Biochemist: We have a bacterial serine hydrolase, possibly just one domain of it, and an 83-residue minibinder.

Target: MKYIKSKIITGLLFLCFCSAFAQNGSQKIKGLNDKTISSTILDARLTHLMDSLDMPGLSIAIINDAKIVYHRALGVANVDTGEPLAEESLFEAASLSKPVFAYFTMKMVQKGLLDLDKPMYEYLPHPGIDSASQEWYKLITPRMILSHSTGFPNWSNDQLITISYKPGTDFSYSGEAYQYLAAVIGQLNEVGWEDGLNQVYLDEVAVPLGLQHSSFTGNDYIKTHKAMGHEKGAITDKELFGKSFGAAYSLHSNAKDYAKFLLALIKEEGLEEKYFKEMFKEHNHFKEDNPIKLEIGQTGWGLGMAQKPHQKGMMHMHTGNNHDFQSYCMIIPEEEYGIVFFTNSDKMQGFLENFKLLGKQF

Starting binder: MSVEGDIIIIDLDFITTSGRRHTAEVRFNKEELKRADPIEFIELLRLVLKRLMEHLTSKGVMYEDIEPAMKLVERKIREIVGR

How does the binder sit?

Structural biologist: Its second helix lies across target loops that carry L124 to G128, S156 to L160, and W193 and E194. The following loop and third helix reach target Q187, E190 and the L124 region. All the structures and binding changes here come from computation, not measurement.

Biochemist: Binder M62 rests against target Q187 and E190, while Y63 packs on target L124 and P125 and hydrogen-bonds through its backbone to Q187. How would binding shift with M62S and Y63L?

Structural biologist: It would probably weaken sharply, and no reliable pose emerges. Both side chains shrink, which may cost packing, but their effects can't be separated.

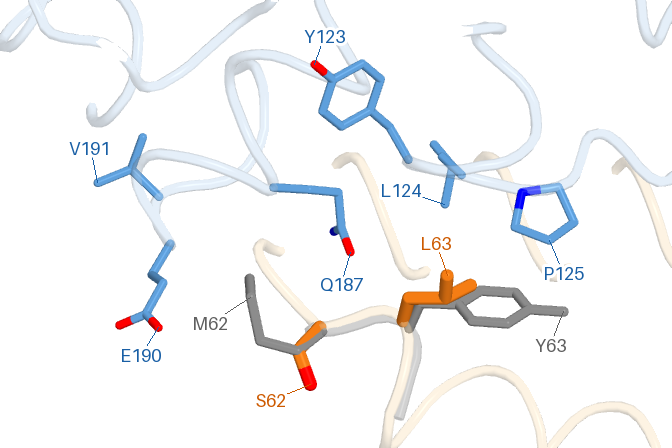
M62S and Y63L overlaid on the earlier pose near target L124, P125, Q187 and E190, with old side chains gray, new ones orange and target residues blue. Each close-up shows one of several predicted models, with close polar atoms joined by dashes; only those that persist from model to model count as bonds in the text.

Biochemist: Does Y63R alone, replacing that ring on target L124 and P125, loosen the hold?

Structural biologist: Yes, the predicted hold is much reduced, with no dependable placement. A flexible, charged arginine probably covers leucine and proline less well than a ring does.

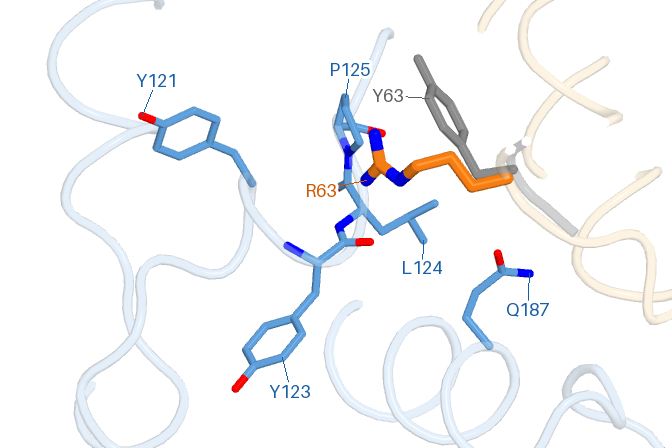
Y63R overlaid on the earlier pose beside target L124, P125 and Q187.

Biochemist: Binder R46 hydrogen-bonds to target S131 and touches L160; T57 touches target L124 and hydrogen-bonds to W193. Is R46F with T57Q harmful or helpful?

Structural biologist: Very harmful, the prediction suggests, and the pose is uncertain. Phenylalanine lacks arginine's hydrogen-bonding groups, and glutamine may be too long for threonine's spot. Either could be responsible.

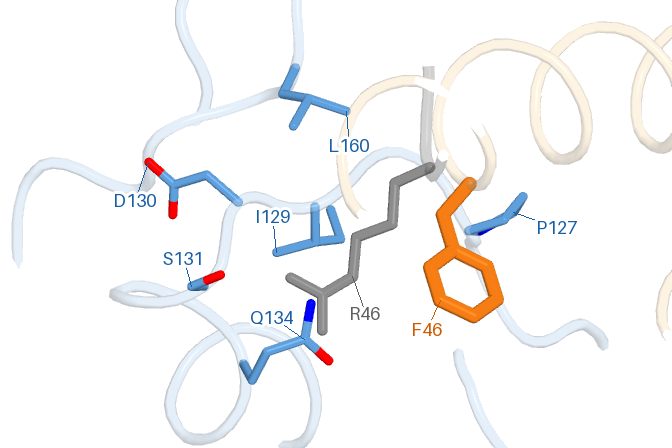
R46F overlaid on the earlier pose near target I129, S131 and L160.

Biochemist: Binder M53 lies against target L124 and P127, and M70 also meets P127. Does the mutant with M53Y and M70V weaken or strengthen the association?

Structural biologist: It is predicted to weaken it greatly, leaving no convincing pose. Tyrosine may fit poorly where methionine can bend, or valine may fall short of P127.

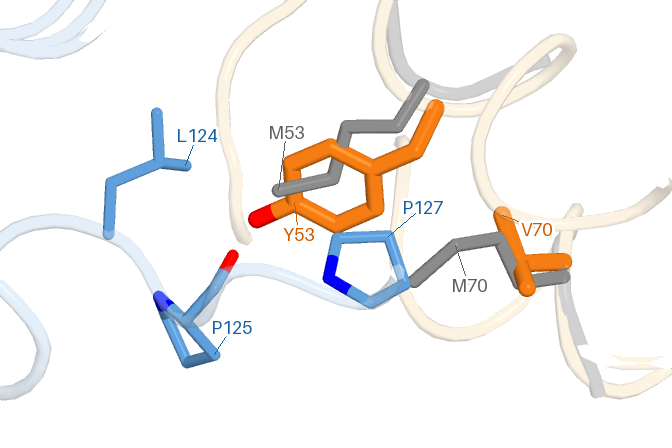
M53Y and M70V overlaid on the earlier pose by target L124, P125 and P127.

Biochemist: Binder L47 packs against target Q159 and L160, and E54 sits near the like charge of target E176. With L47E and E54D, how would the binder fare against the running best?

Structural biologist: Likely far worse, and it can't be placed reliably. L47E puts a charge on a hydrophobic contact, while E54D stays negative and may not ease any repulsion.

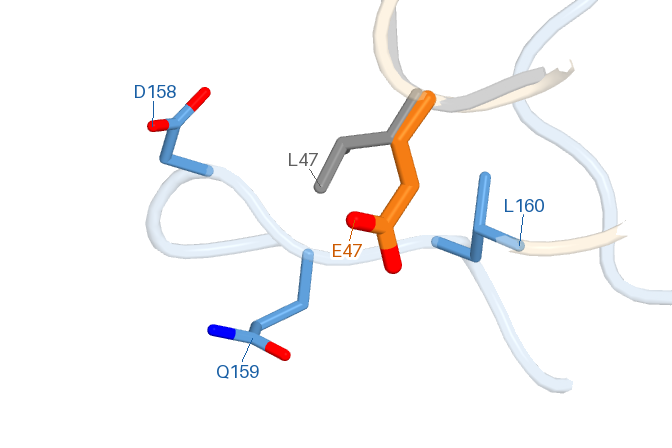
L47E overlaid on the earlier pose near target D158, Q159 and L160.

Biochemist: How would binding shift if that leucine on target Q159 and L160 changed by itself, as L47S?

Structural biologist: It would likely weaken a great deal, again without a trustworthy pose. This single mutation suggests the site needs nonpolar bulk that serine can't supply.

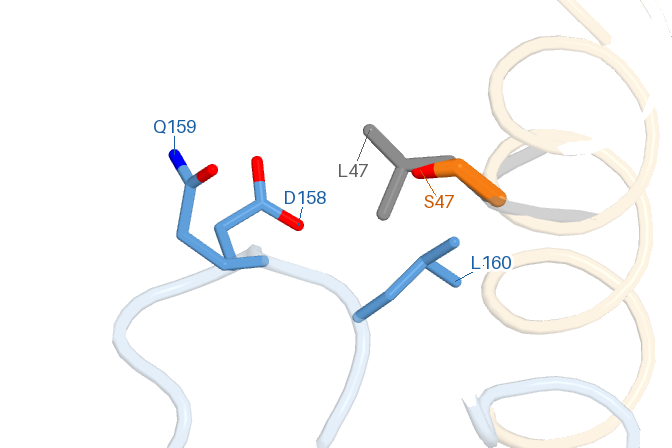
L47S overlaid on the earlier pose near target D158, Q159 and L160.

Biochemist: Binder S58 nestles against target W193 and E194, sharing a backbone hydrogen bond with W193, and G60 grazes target V191 and G192. Do S58D and G60Q reduce the hold?

Structural biologist: Yes, the computed hold drops steeply, and the arrangement is unresolved. Aspartate might repel E194, or the binder's loop may need glycine's flexibility.

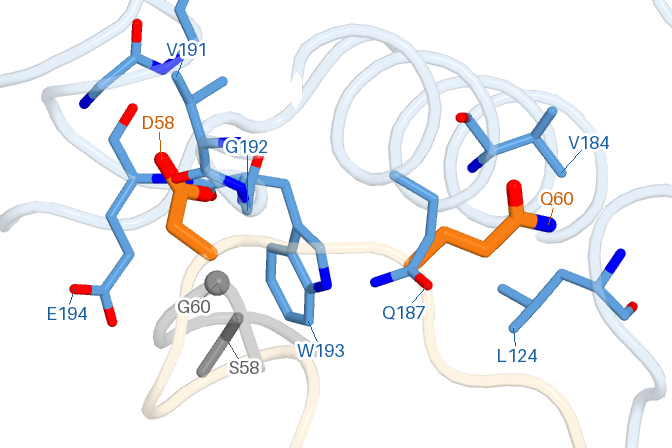
S58D and G60Q overlaid on the earlier pose along target V191, G192, W193 and E194.

Biochemist: Binder E43 hydrogen-bonds to target S131 and leans on L160. Is E43F harmful or helpful?

Structural biologist: Very helpful, by the prediction, so this mutant replaces the start as the running best. F43 gives up the hydrogen bond but still packs on L160, which probably favors a hydrophobic ring over a carboxylate. Elsewhere, binder S58 gains a backbone hydrogen bond with target E194, and T57 loses its contact with target L124.

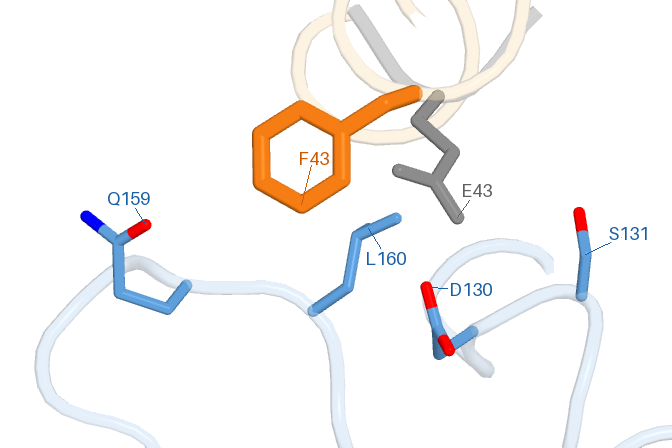
E43F beside target D130, S131, Q159 and L160.

Biochemist: In the running best, R51 only brushes target D158, and M53 still meets target L124 and P127. Do R51H and M53H weaken or strengthen the association?

Structural biologist: They weaken the modelled association severely, with no credible pose. Histidine may be too polar at 53 or too short to reach D158 from 51.

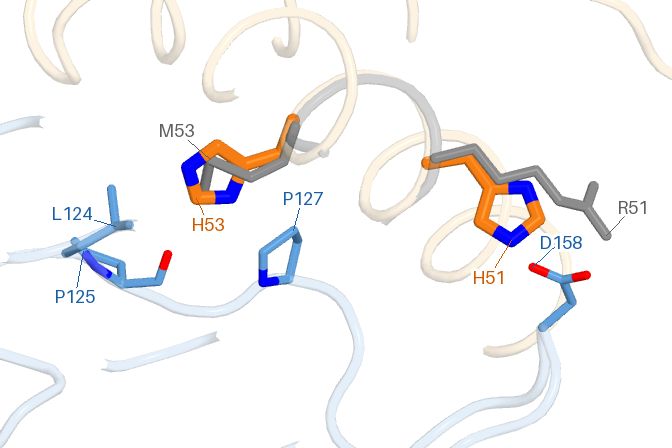
R51H and M53H overlaid on the earlier pose near target L124, P127 and D158.

Biochemist: Binder T57 retains its hydrogen bond to target W193. Were the binder to carry T57E, how would it fare?

Structural biologist: Likely far worse than the running best, with its placement in doubt. Glutamate, like the glutamine in the earlier pair, may be too long here, and its charge would be costly to bury.

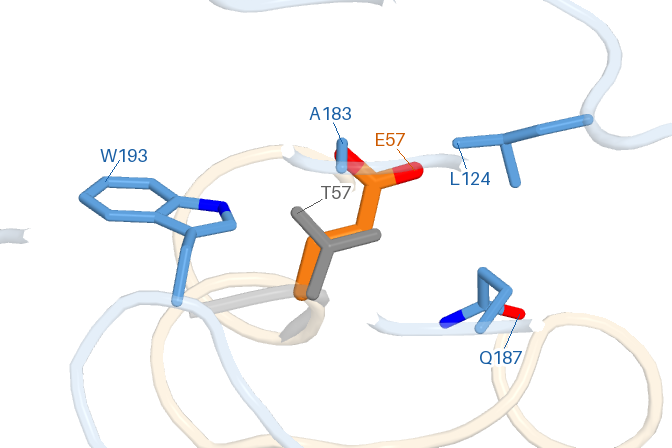
T57E overlaid on the earlier pose among target L124, A183, Q187 and W193.

Biochemist: Binder F43 rests on target L160, and M62 on target Q187 and E190. How would binding shift with F43E and M62Q?

Structural biologist: It would probably weaken greatly, and no clear pose remains. Undoing E43F presumably hurts. But this mutant differs from the start only by M62Q, and the start does have a defined pose, so methionine may matter too.

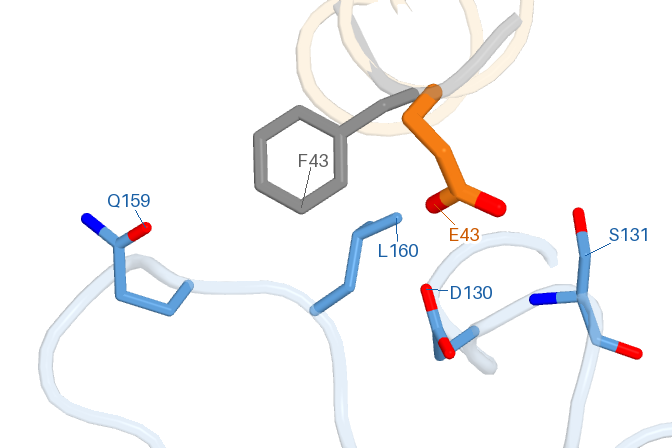
F43E overlaid on the earlier pose beside target S131 and L160.

Biochemist: Binder I42 just skims target S131, as R51 does target D158. Do I42R and R51K loosen the hold?

Structural biologist: Yes, the expected hold is far weaker. Neither new residue keeps a steady target contact. Binder K50 loses its hydrogen bond to target S156 and picks up P127, which binder M70 leaves. At target E194, S58 trades its backbone-to-backbone hydrogen bond for another, and K59 adds packing. The helix may shift, but these contacts don't clearly explain so large a drop.

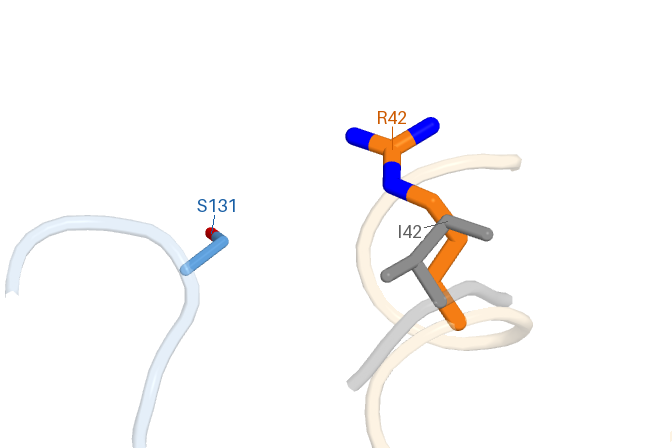
I42R near target S131.

Biochemist: Binder K59 forms a salt bridge with target E194, and Y63 covers target L124 and P125. Is K59E with Y63Q harmful or helpful?

Structural biologist: Very harmful in the prediction, which settles on no pose. K59E would turn attraction into repulsion, and Y63Q removes the ring, as the other mutations at 63 do. Both may contribute.

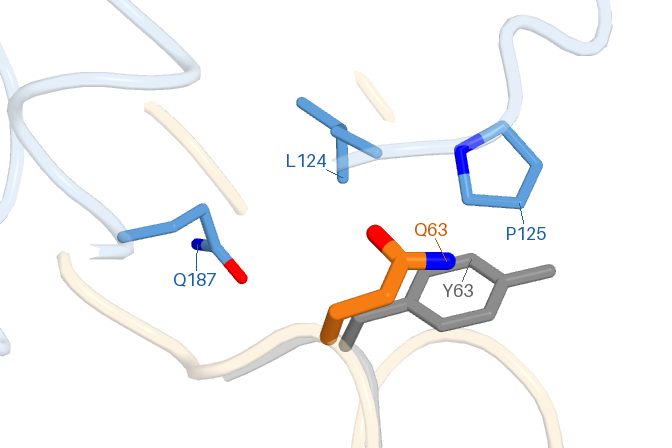
Y63Q overlaid on the earlier pose by target L124, P125 and Q187.

Biochemist: Binder I42 grazes target S131, while R46 hydrogen-bonds to it and touches target L160. Do I42N and R46Y weaken or strengthen the association?

Structural biologist: They are predicted to weaken it substantially. N42 makes no lasting target contact. Y46 packs on target P127, G128 and L160, but the S131 bond is gone. Binder L47 also loses target Q159 and L160, and K50 its bond to target S156. A ring at 46 may displace its neighbors, which would fit R46F too, though neither mutation appears alone.

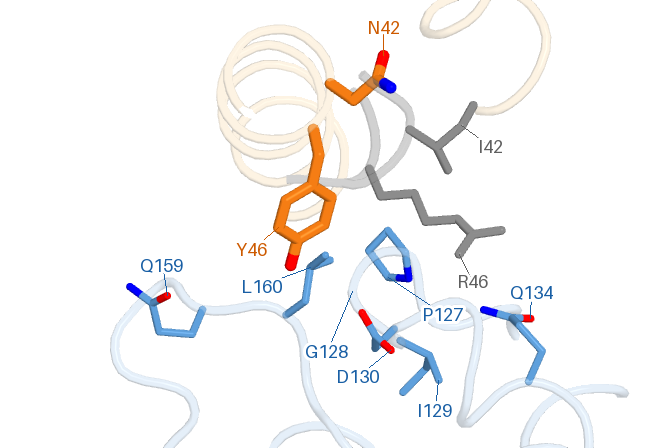
I42N and R46Y near target P127, G128, D130 and L160.

Biochemist: Binder S2, in the first strand, has no steady target contact, and M53 lies on target L124 and P127. With S2R and M53W, how would the binder fare?

Structural biologist: Likely better than the running best, so both mutations are kept. R2 still makes no steady contact. W53 keeps target L124 and P127, adds H126 and Y180, and hydrogen-bonds to the backbone of P125. Binder K59 gains packing on target E194, while S58 loses its backbone bond there. Tryptophan's broad ring and NH may fit in a way tyrosine and histidine can't, although no mutant separates M53W from S2R.

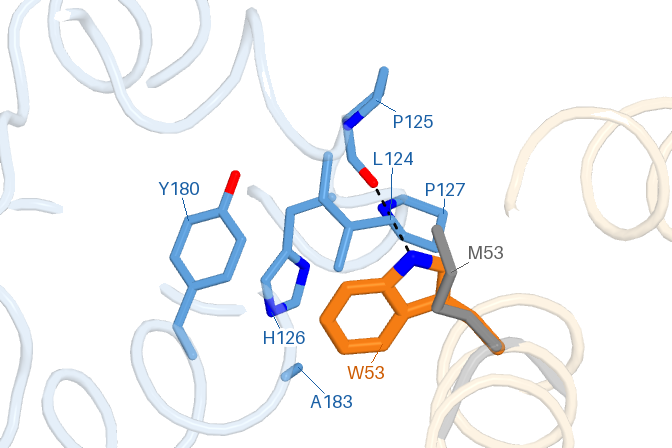
M53W among target L124, P125, H126, P127 and Y180.

Biochemist: Which design is best overall?

Structural biologist: The one carrying S2R, E43F and M53W. It is predicted to bind far better than the start, with a confidently modelled interface.

Its sequence: MRVEGDIIIIDLDFITTSGRRHTAEVRFNKEELKRADPIEFIFLLRLVLKRLWEHLTSKGVMYEDIEPAMKLVERKIREIVGR

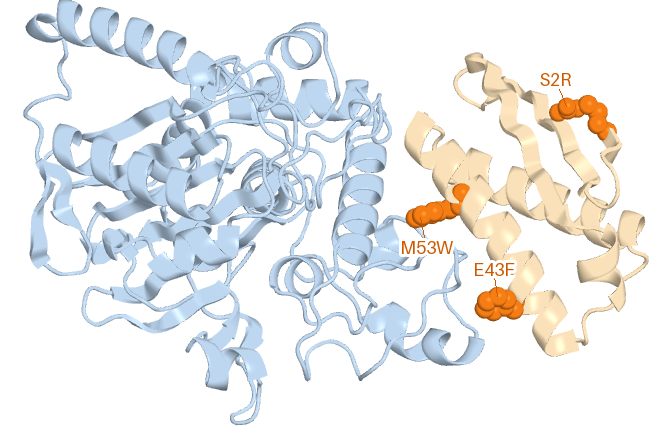
The final complex, with the target pale blue, the binder pale orange, and the S2R, E43F and M53W side chains as orange spheres.

Biochemist: So what does this target want from a binder?

Structural biologist: The predictions favor covering two hydrophobic patches. Around target L160, they prefer phenylalanine at binder position 43 and leucine at 47. Along target L124 to P127, they prefer tyrosine at 63 and, on paired mutations only, tryptophan at 53 and methionine at 70.

Around those patches, they favor keeping the polar links from binder to target: R46 to S131, K50 to S156, compact T57 and S58 to W193, and K59 to E194. Methionine at 62, against target Q187 and E190, also seems worth keeping.

They argue most directly against glutamate at 43 or 57, serine at 47 and arginine at 63. Less certainly, they disfavor rings at 46 and acidic residues at 58 or 59, beside target E194.